# Minibinder mutations against a Lysobacter dokdonensis glycosyl transferase

The starting design is a 65-residue, four-helix minibinder set against a largely helical surface of a putative glycosyl transferase from Lysobacter dokdonensis. All structures and binding outcomes here come from computational prediction rather than measurement.

Target sequence: MVPCRGRVAPTDFIYVGRLVASKKVDILLHAFRLFVAVHPESQLHIVGTGDQYAMLQGVVRDHSIPGVTFHGHIAELNDLRAIYDTCVASVSPGYVGLSVTQSFSLGVPMIISRNEPHSPEIECVVDGVNASFFETDAPASLCGEMESWYGRAGQHDDRAAAIAADCKNRYSVERMVAGFVEAVNA

Starting design: MSIEEFLEEFSEFSGYDKGQLEKIKKLMRELERKIGEENAIMFGSTLFVNDNPDELIEIAKKILK

In silico complex, binder last:
């Protein structure tokens, strides 16, 4: 009987979102350049489009950053989940929006820029548990957080289950209905 | 973040077709008017996480009544 050993510990990082200046994907590329120099098996997945698409590809080319894939827009959730399943963490290099909810619903922790005008979804973040913060606009700080999550990849399955369960609990039908009823009766 | 900014990202991140998106946007606007922006966004976020649009839409309609 062969043990269930087909699962490989995650090694990658992902960004999902628009490729616009306020999302600061260039900060992520520079952080990954530092990271991948030490961890050459790691890959960075960039999912999305936007007016910075060509500029960001230029950064990768000009600095010879290995392991970066620009996927464009991915419409199918199963295709996106397949990428997330290889990832240690997702990254929000600028302000966070729905990406935090998406990442947590798939059981993937998030590395988040500390000082940004984050959306209300930031309230679901538990520092040190489902997310961590890097010093805003500091690629070396972001790289340090990537190192920290990478070093804990062996606990990935338990962490992923806990993150996904917490996300589902926070955005449950029951909680939504309770809030609606309270608002109607106010 | 405004409901407008939320809807921009929702349209990009969700897998809903154009007709479904229009129905969801209209419902979120009605929820905003009746029970406020925060609850409208809560509906959108819950829909995004739970992937069961018909049940959630029916619950929202009952509350709006």
């Amino acid at each position: 009987m062969v043990p269930c050993r087909g699962r490989v510990a995650p090694t990658d990082f992902i960004y999902v979102g628009r490729l616009v200046a306020s999302k600061k994907v260039d900060i992520l590329l520079h952080a990954f350049r530092l990271f991948v120099a030490v961890h050459p098996e790691s890959q960075l997945h960039i999912v999305g489009t936007g007016d910075q698409y060509a500029m960001l590809q230029g950064v990768v080319r000009d600095h010879s950053i290995p392991g970066v894939t620009f996927h464009g827009h991915i419409a199918e959730l199963n295709d996106l989940r397949a990428i997330y399943d290889t990832c240690v963490a997702s990254v929000s290099p600028g302000y966070v929006g729905l990406s935090v909810t998406q990442s947590f619903s798939l059981g993937v922790p998030m590395i988040i820029s500390r000082n940004e005008p984050h959306s209300p979804e930031i309230e679901c973040v538990v520092d040190g548990v489902n997310a961590s913060f890097f010093e805003t606009d500091a690629p070396a700080s972001l790289c340090g957080e990537m190192e920290s999550w990478y070093g804990r990849a062996g606990q990935h399955d338990d962490r992923a289950a806990a993150i996904a369960a917490d996300c589902k609990n926070r955005y449950s039908v029951e909680r939504m209905v309770a809030g609606f009823v309270e608002a109607v009766n106010a | 973040m405004s409901i407008e900014e939320f809807l921009e990202e929702f349209s990009e991140f969700s897998g809903y077709d154009k007709g479904q998106l229009e129905k969801i946007k209209k419902l979120m606007r009605e929820l905003e008017r009746k029970i406020g922006e925060e609850n409208a966004i809560m509906f959108g976020s819950t829909l995004f996480v739970n992937d069961n649009p018909d049940e959630l839409i029916e619950i929202a309609k009952k509350i709006l009544k």

The binder's helix 1 gathers F6, F10 and F13 around target L98, while its E9 forms a salt bridge with target K23. Helix 3 runs past target Y171 and M176, and helices 2, 3 and 4 all reach target F180. Each trial mutates the parent sequence, meaning the best design so far.

## F48M

F48M, in helix 3, is predicted to bind better and enters the parent sequence. Phenylalanine lies against target L98, T101 and Q102, and methionine keeps L98 and T101. Its flexible chain may fit more easily than a rigid ring. Helix 1 contacts also shift, with binder E9 gaining a salt bridge to target R18 but losing a hydrogen bond to the target's L98 backbone.

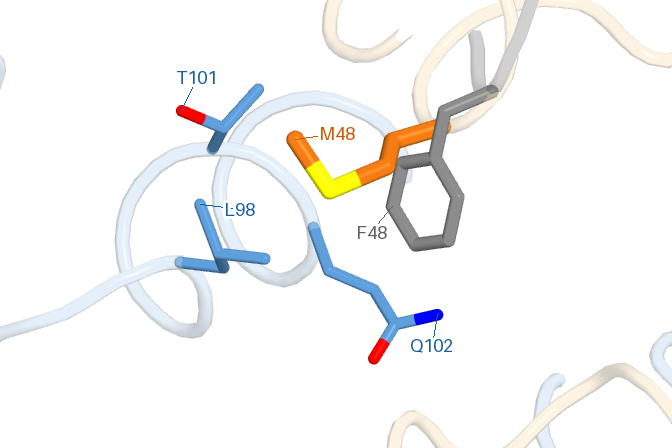
F48M beside target L98, T101 and Q102, with the old side chain gray, the new one orange and target residues blue. Here and below, any dashes link polar atoms that lie close in one sampled model; a bond that most other predictions lack is treated as absent in the text.

## L56F

With L56F in helix 4, predicted binding is far worse, so leucine stays. The ring keeps leucine's contacts with target V173 and M176 and adds S172, yet the distant bridge from binder E9 to target R18 disappears. The extra bulk may disturb how the binder sits.

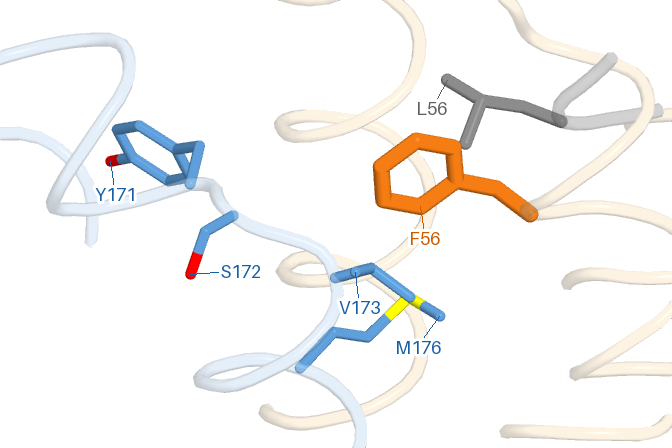
L56F with target Y171, S172, V173 and M176.

## E12Q

E12Q, in helix 1, leaves predicted binding about the same and is not kept. Glutamate rests against target R18. Neutral glutamine does too, while also touching G17 and hydrogen bonding to T49. The negative charge appears dispensable.

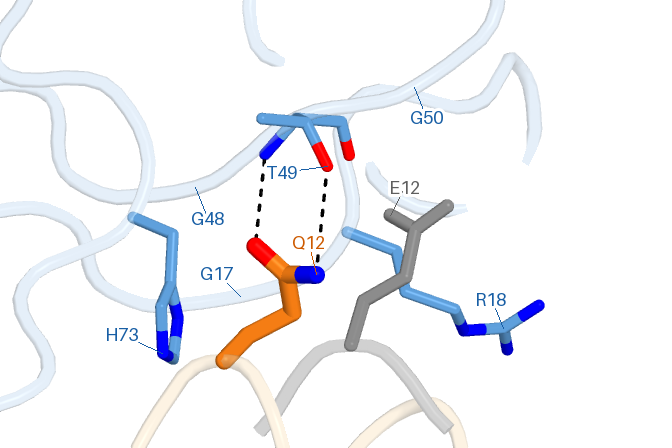
E12Q among target G17, R18, T49 and H73.

## E12D

E12D is also predicted to bind about as well as the parent sequence, which stands. The shorter acid turns the contact with target R18 into a salt bridge, and its backbone hydrogen bonds to target H73. Binder S14 loses its hold on target I74, which may offset these gains.

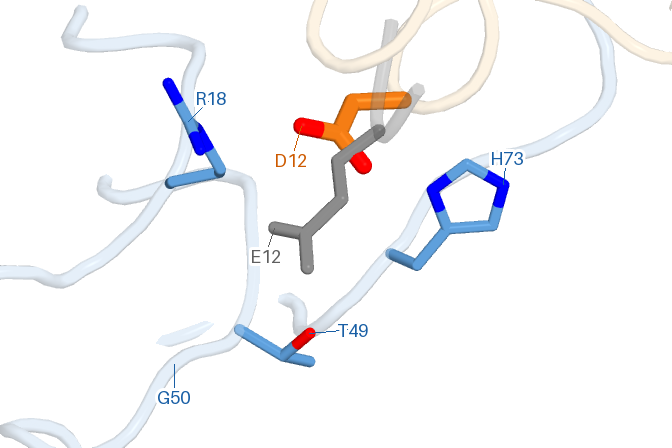
E12D near target R18, T49, G50 and H73.

## E12R+I35Q

E12R+I35Q is predicted to bind worse and is dropped. Arginine puts a positive charge beside target R18, which loses its salt bridges to binder E8 and E9. In helix 2, isoleucine touches target F180 and A183, whereas polar glutamine retains only F180. Charge repulsion and poorer hydrophobic packing are both plausible, and the trial does not separate them.

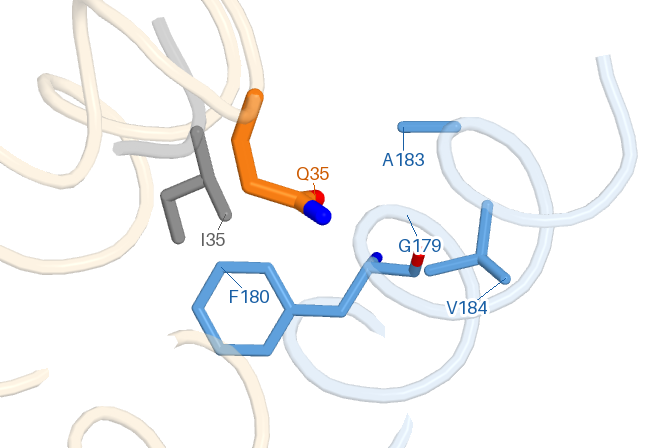
I35Q facing target G179, F180, A183 and V184.

## M42F

Predicted binding is worse with M42F, in helix 3, and methionine remains. Both side chains touch target Y171, R175 and M176, so their contacts do not explain the result. The rigid ring may nudge its neighbors, since binder T46 loses contact with target V173.

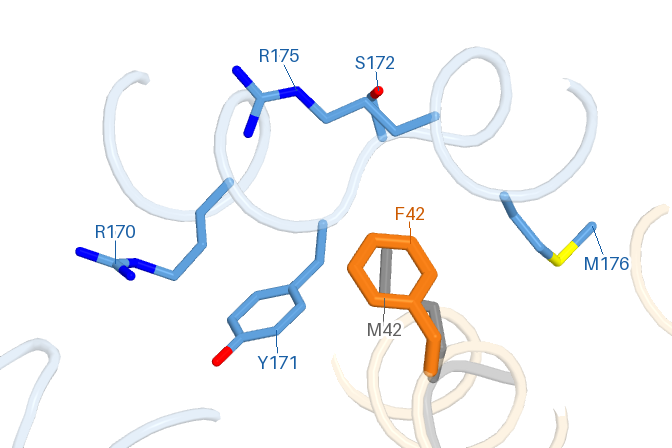
M42F against target Y171, R175 and M176.

## G15E+V49A

The pair G15E+V49A is predicted to bind far worse and is discarded. Binder G15, in the loop after helix 1, makes backbone hydrogen bonds with target I74 and L77, whereas glutamate only grazes A75 and L77. In helix 3, valine contacts target S105, C167, K168 and Y171, but alanine reaches only Y171. Losing glycine's backbone freedom, valine's bulk or both could be responsible.

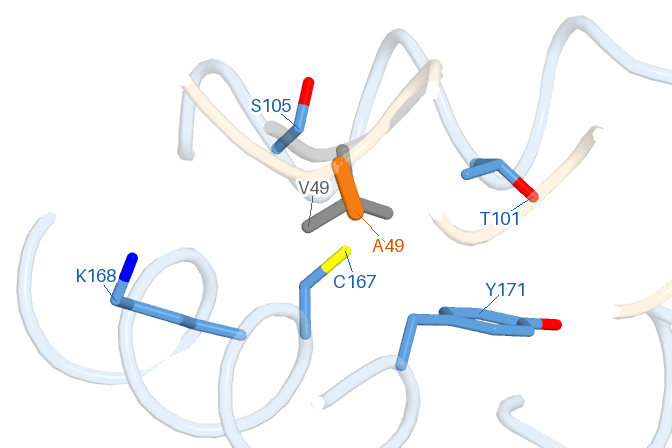
V49A with target S105, C167, K168 and Y171.

## L21A+L56F

L21A+L56F is predicted to bind worse, leaving the parent sequence unchanged. Binder L21, in helix 2, only brushes target H73, and alanine makes no lasting contact. F56 this time fails to hold target V173 and M176, while binder M42 loses target Y171 and R175. L56F also fares poorly alone, making it the likelier cause.

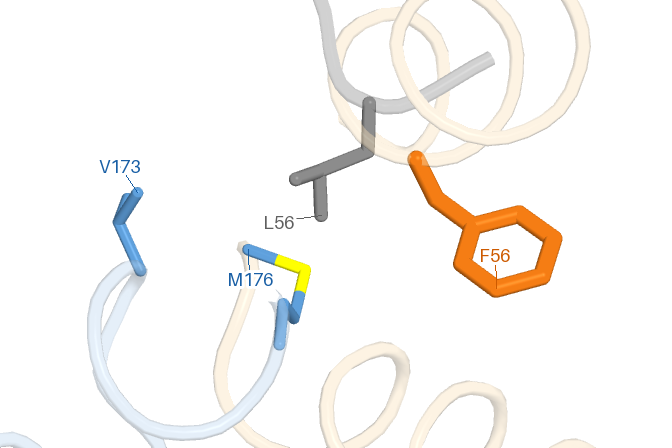
L56F near target V173 and M176.

## E9M+L31E

For E9M+L31E, predicted binding is far worse, and neither mutation is kept. The variant has no reliable modelled placement, so its contacts are unknown. Methionine cannot replace the salt bridges from binder E9 to target R18 and K23. Glutamate introduces a charge in helix 2, where L31 lightly touches hydrophobic target F180. Either change could undermine the complex.

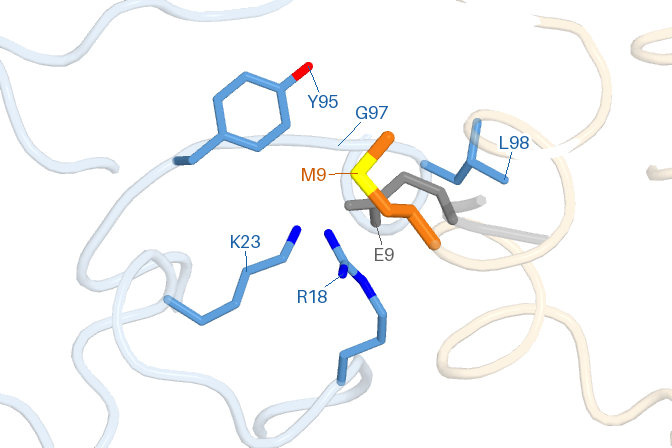
E9M, with the variant overlaid on the earlier design's pose, near target R18, K23 and L98.

## L56W

L56W is predicted to bind far worse and is set aside. Leucine nestles against target V173 and M176, but with tryptophan the binder cannot be placed with confidence. Together with L56F, this suggests too little room for an aromatic ring.

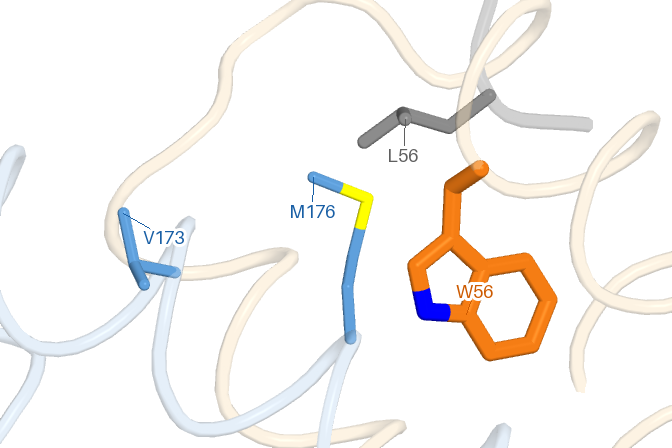
L56W with target V173 and M176.

## L56I

L56I is predicted to bind better and joins F48M in the parent sequence. Isoleucine touches the same target residues as leucine, V173 and M176, so the contacts alone do not explain the gain. Branching closer to the backbone may give a better fit without adding volume.

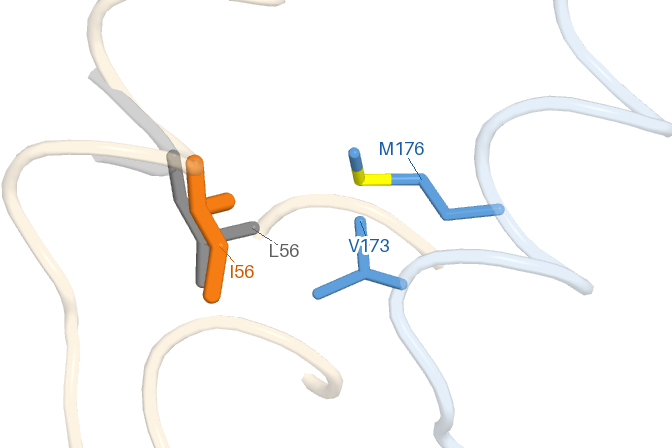
L56I with target V173 and M176.

## V49H

V49H makes predicted binding worse, so valine is retained. Histidine keeps target S105 and Y171 and hydrogen bonds to T101, but gives up C167 and K168. A compact hydrophobic side chain seems to suit this recess better than a larger polar ring.

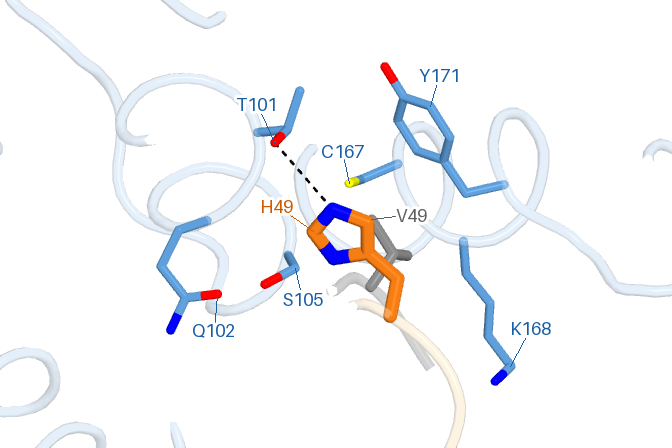
V49H among target T101, S105, C167, K168 and Y171.

## S14Q

S14Q, in the loop after helix 1, makes little difference to predicted binding and is not adopted. Like serine, glutamine hydrogen bonds to the target's I74 backbone and, through its own backbone, to target Q102. It also reaches target V16, V47, H73 and L80, with a hydrogen bond to H73. Binder D17 loses its backbone hydrogen bond to target A75, perhaps cancelling the benefit.

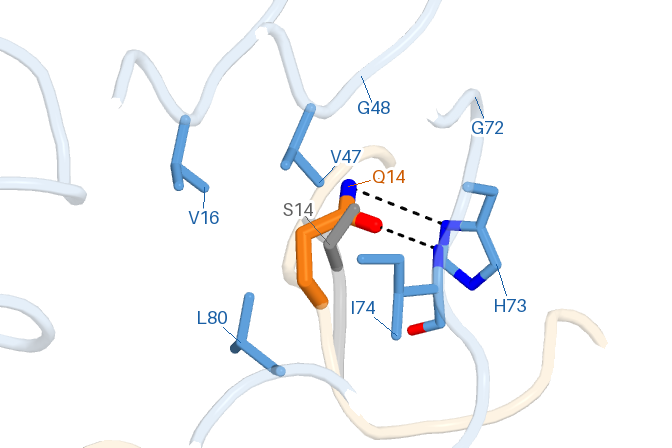
S14Q near target V16, V47, H73, I74 and L80.

## T46D

T46D, in helix 3, is predicted to bind far worse, and threonine stays. Threonine hydrogen bonds to the target's Y171 backbone and touches V173 and M176. Aspartate contacts Y171 and M176 but loses both the hydrogen bond and V173. It lacks the hydroxyl donor, and burying its charge beside hydrophobic residues is probably costly.

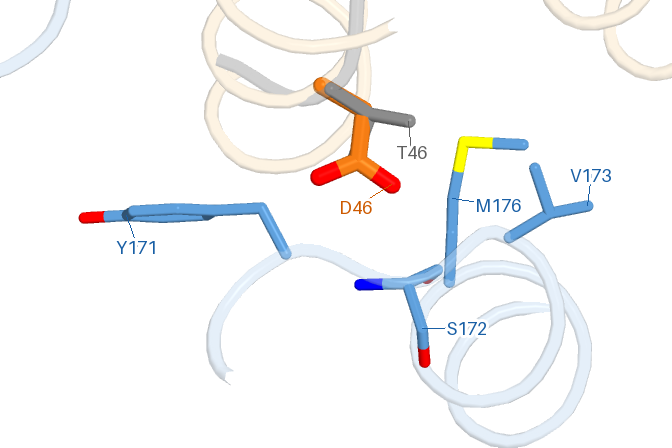
T46D beside target Y171, S172, V173 and M176.

## L31I+I41R

L31I+I41R is predicted to bind better, and both mutations pass into the parent sequence. Binder position 31 touches target F180 before and after. In helix 3, I41 hardly reaches target E121, whereas arginine forms a salt bridge with it and lies against P120. That charge pairing is an appealing explanation, but neither mutation is tested alone.

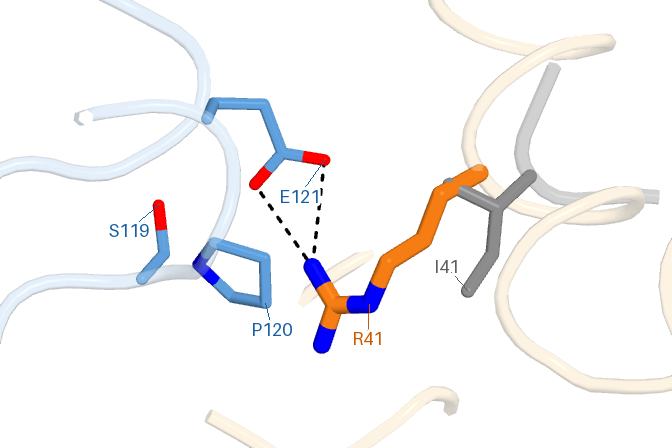
I41R beside target S119, P120 and E121.

## S45V+I63W

Predicted binding turns worse with S45V+I63W, which is not carried forward. In helix 3, valine keeps serine's contact with target Y171 and adds T101. In helix 4, tryptophan touches target V177, F180 and V181, as isoleucine does. However, binder I35 loses target V184 and binder F43 loses target F180. The large ring may crowd them out, though S45V could also contribute.

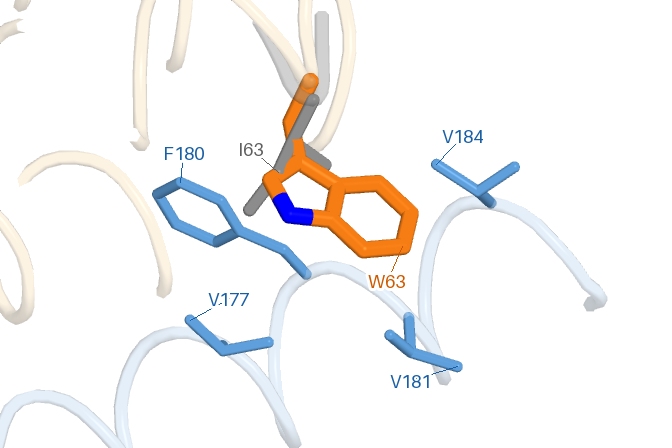
I63W against target V177, F180, V181 and V184.

## I35L

I35L is predicted to bind about equally well, so isoleucine remains. Both residues cover target F180, A183 and V184. This spot seems to accept either branching pattern in a hydrophobic side chain of this size.

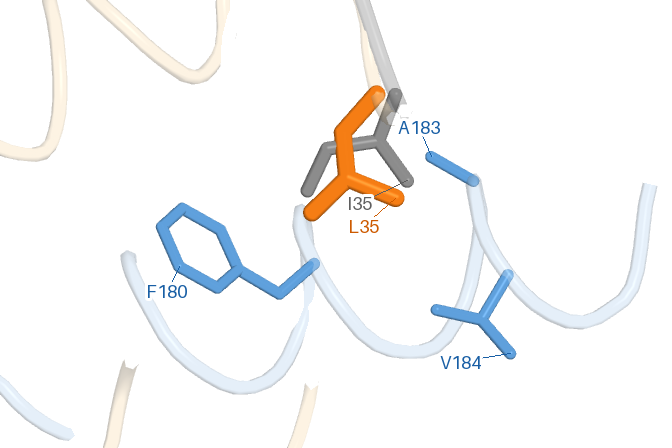
I35L facing target F180, A183 and V184.

## M42Q

With M42Q, predicted binding is essentially unchanged, and the parent sequence stands. Glutamine keeps methionine's contacts with target Y171 and M176, loses R175 and hydrogen bonds to the R170 backbone. Given the M42F result, a slender, flexible shape may matter more here than hydrophobicity.

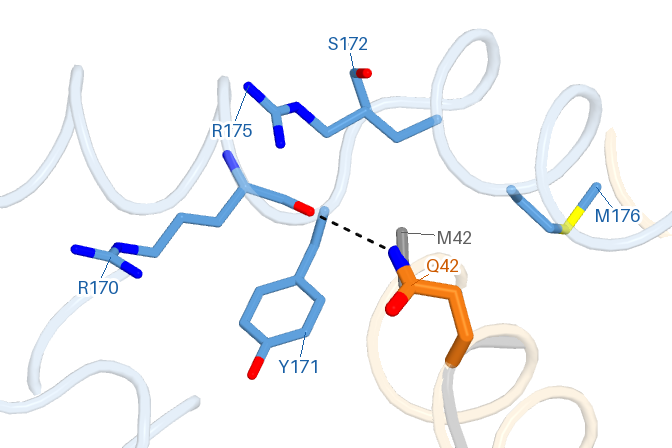
M42Q with target R170, Y171, R175 and M176.

## The final design

The best design carries L31I+I41R+F48M+L56I. It is predicted to bind far better than the starting design, with a confidently modelled interface.

Final sequence: MSIEEFLEEFSEFSGYDKGQLEKIKKLMREIERKIGEENARMFGSTLMVNDNPDEIIEIAKKILK

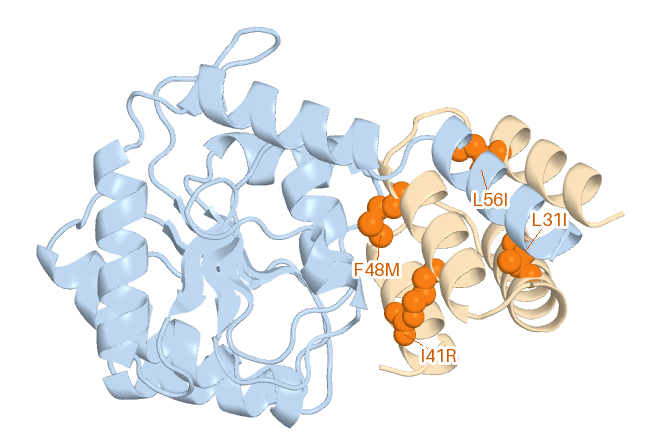
The final complex, with the target pale blue, the binder pale orange and side chains that differ from the start as orange spheres.

## What this target wants from a binder

The predictions favor close-fitting, moderately sized side chains along the target's Y171 to V184 stretch. Binder position 56 does best with isoleucine against target V173 and M176, and position 46 favors threonine, which also hydrogen bonds to the Y171 backbone. Valine suits binder position 49, and methionine or glutamine suits 42. Aliphatic residues at binder positions 31, 35 and 63 cover target F180.

Around target L98, the best model keeps the phenylalanines of binder helix 1 and uses methionine at 48. It also pairs binder E9 with target R18 and K23, and binder R41 with target E121, although neither binder residue is tested in isolation. Polar substitutions at binder positions 12 and 14 can add contacts without improving predicted binding.

The predictions argue against aromatic rings at binder positions 42 and 56, histidine at 49 and aspartate at 46. Paired mutations give less certain warnings against removing the acid at 9, placing a positive charge at 12, replacing the glycine at 15, making 31 or 35 polar, shrinking 49 and enlarging 63.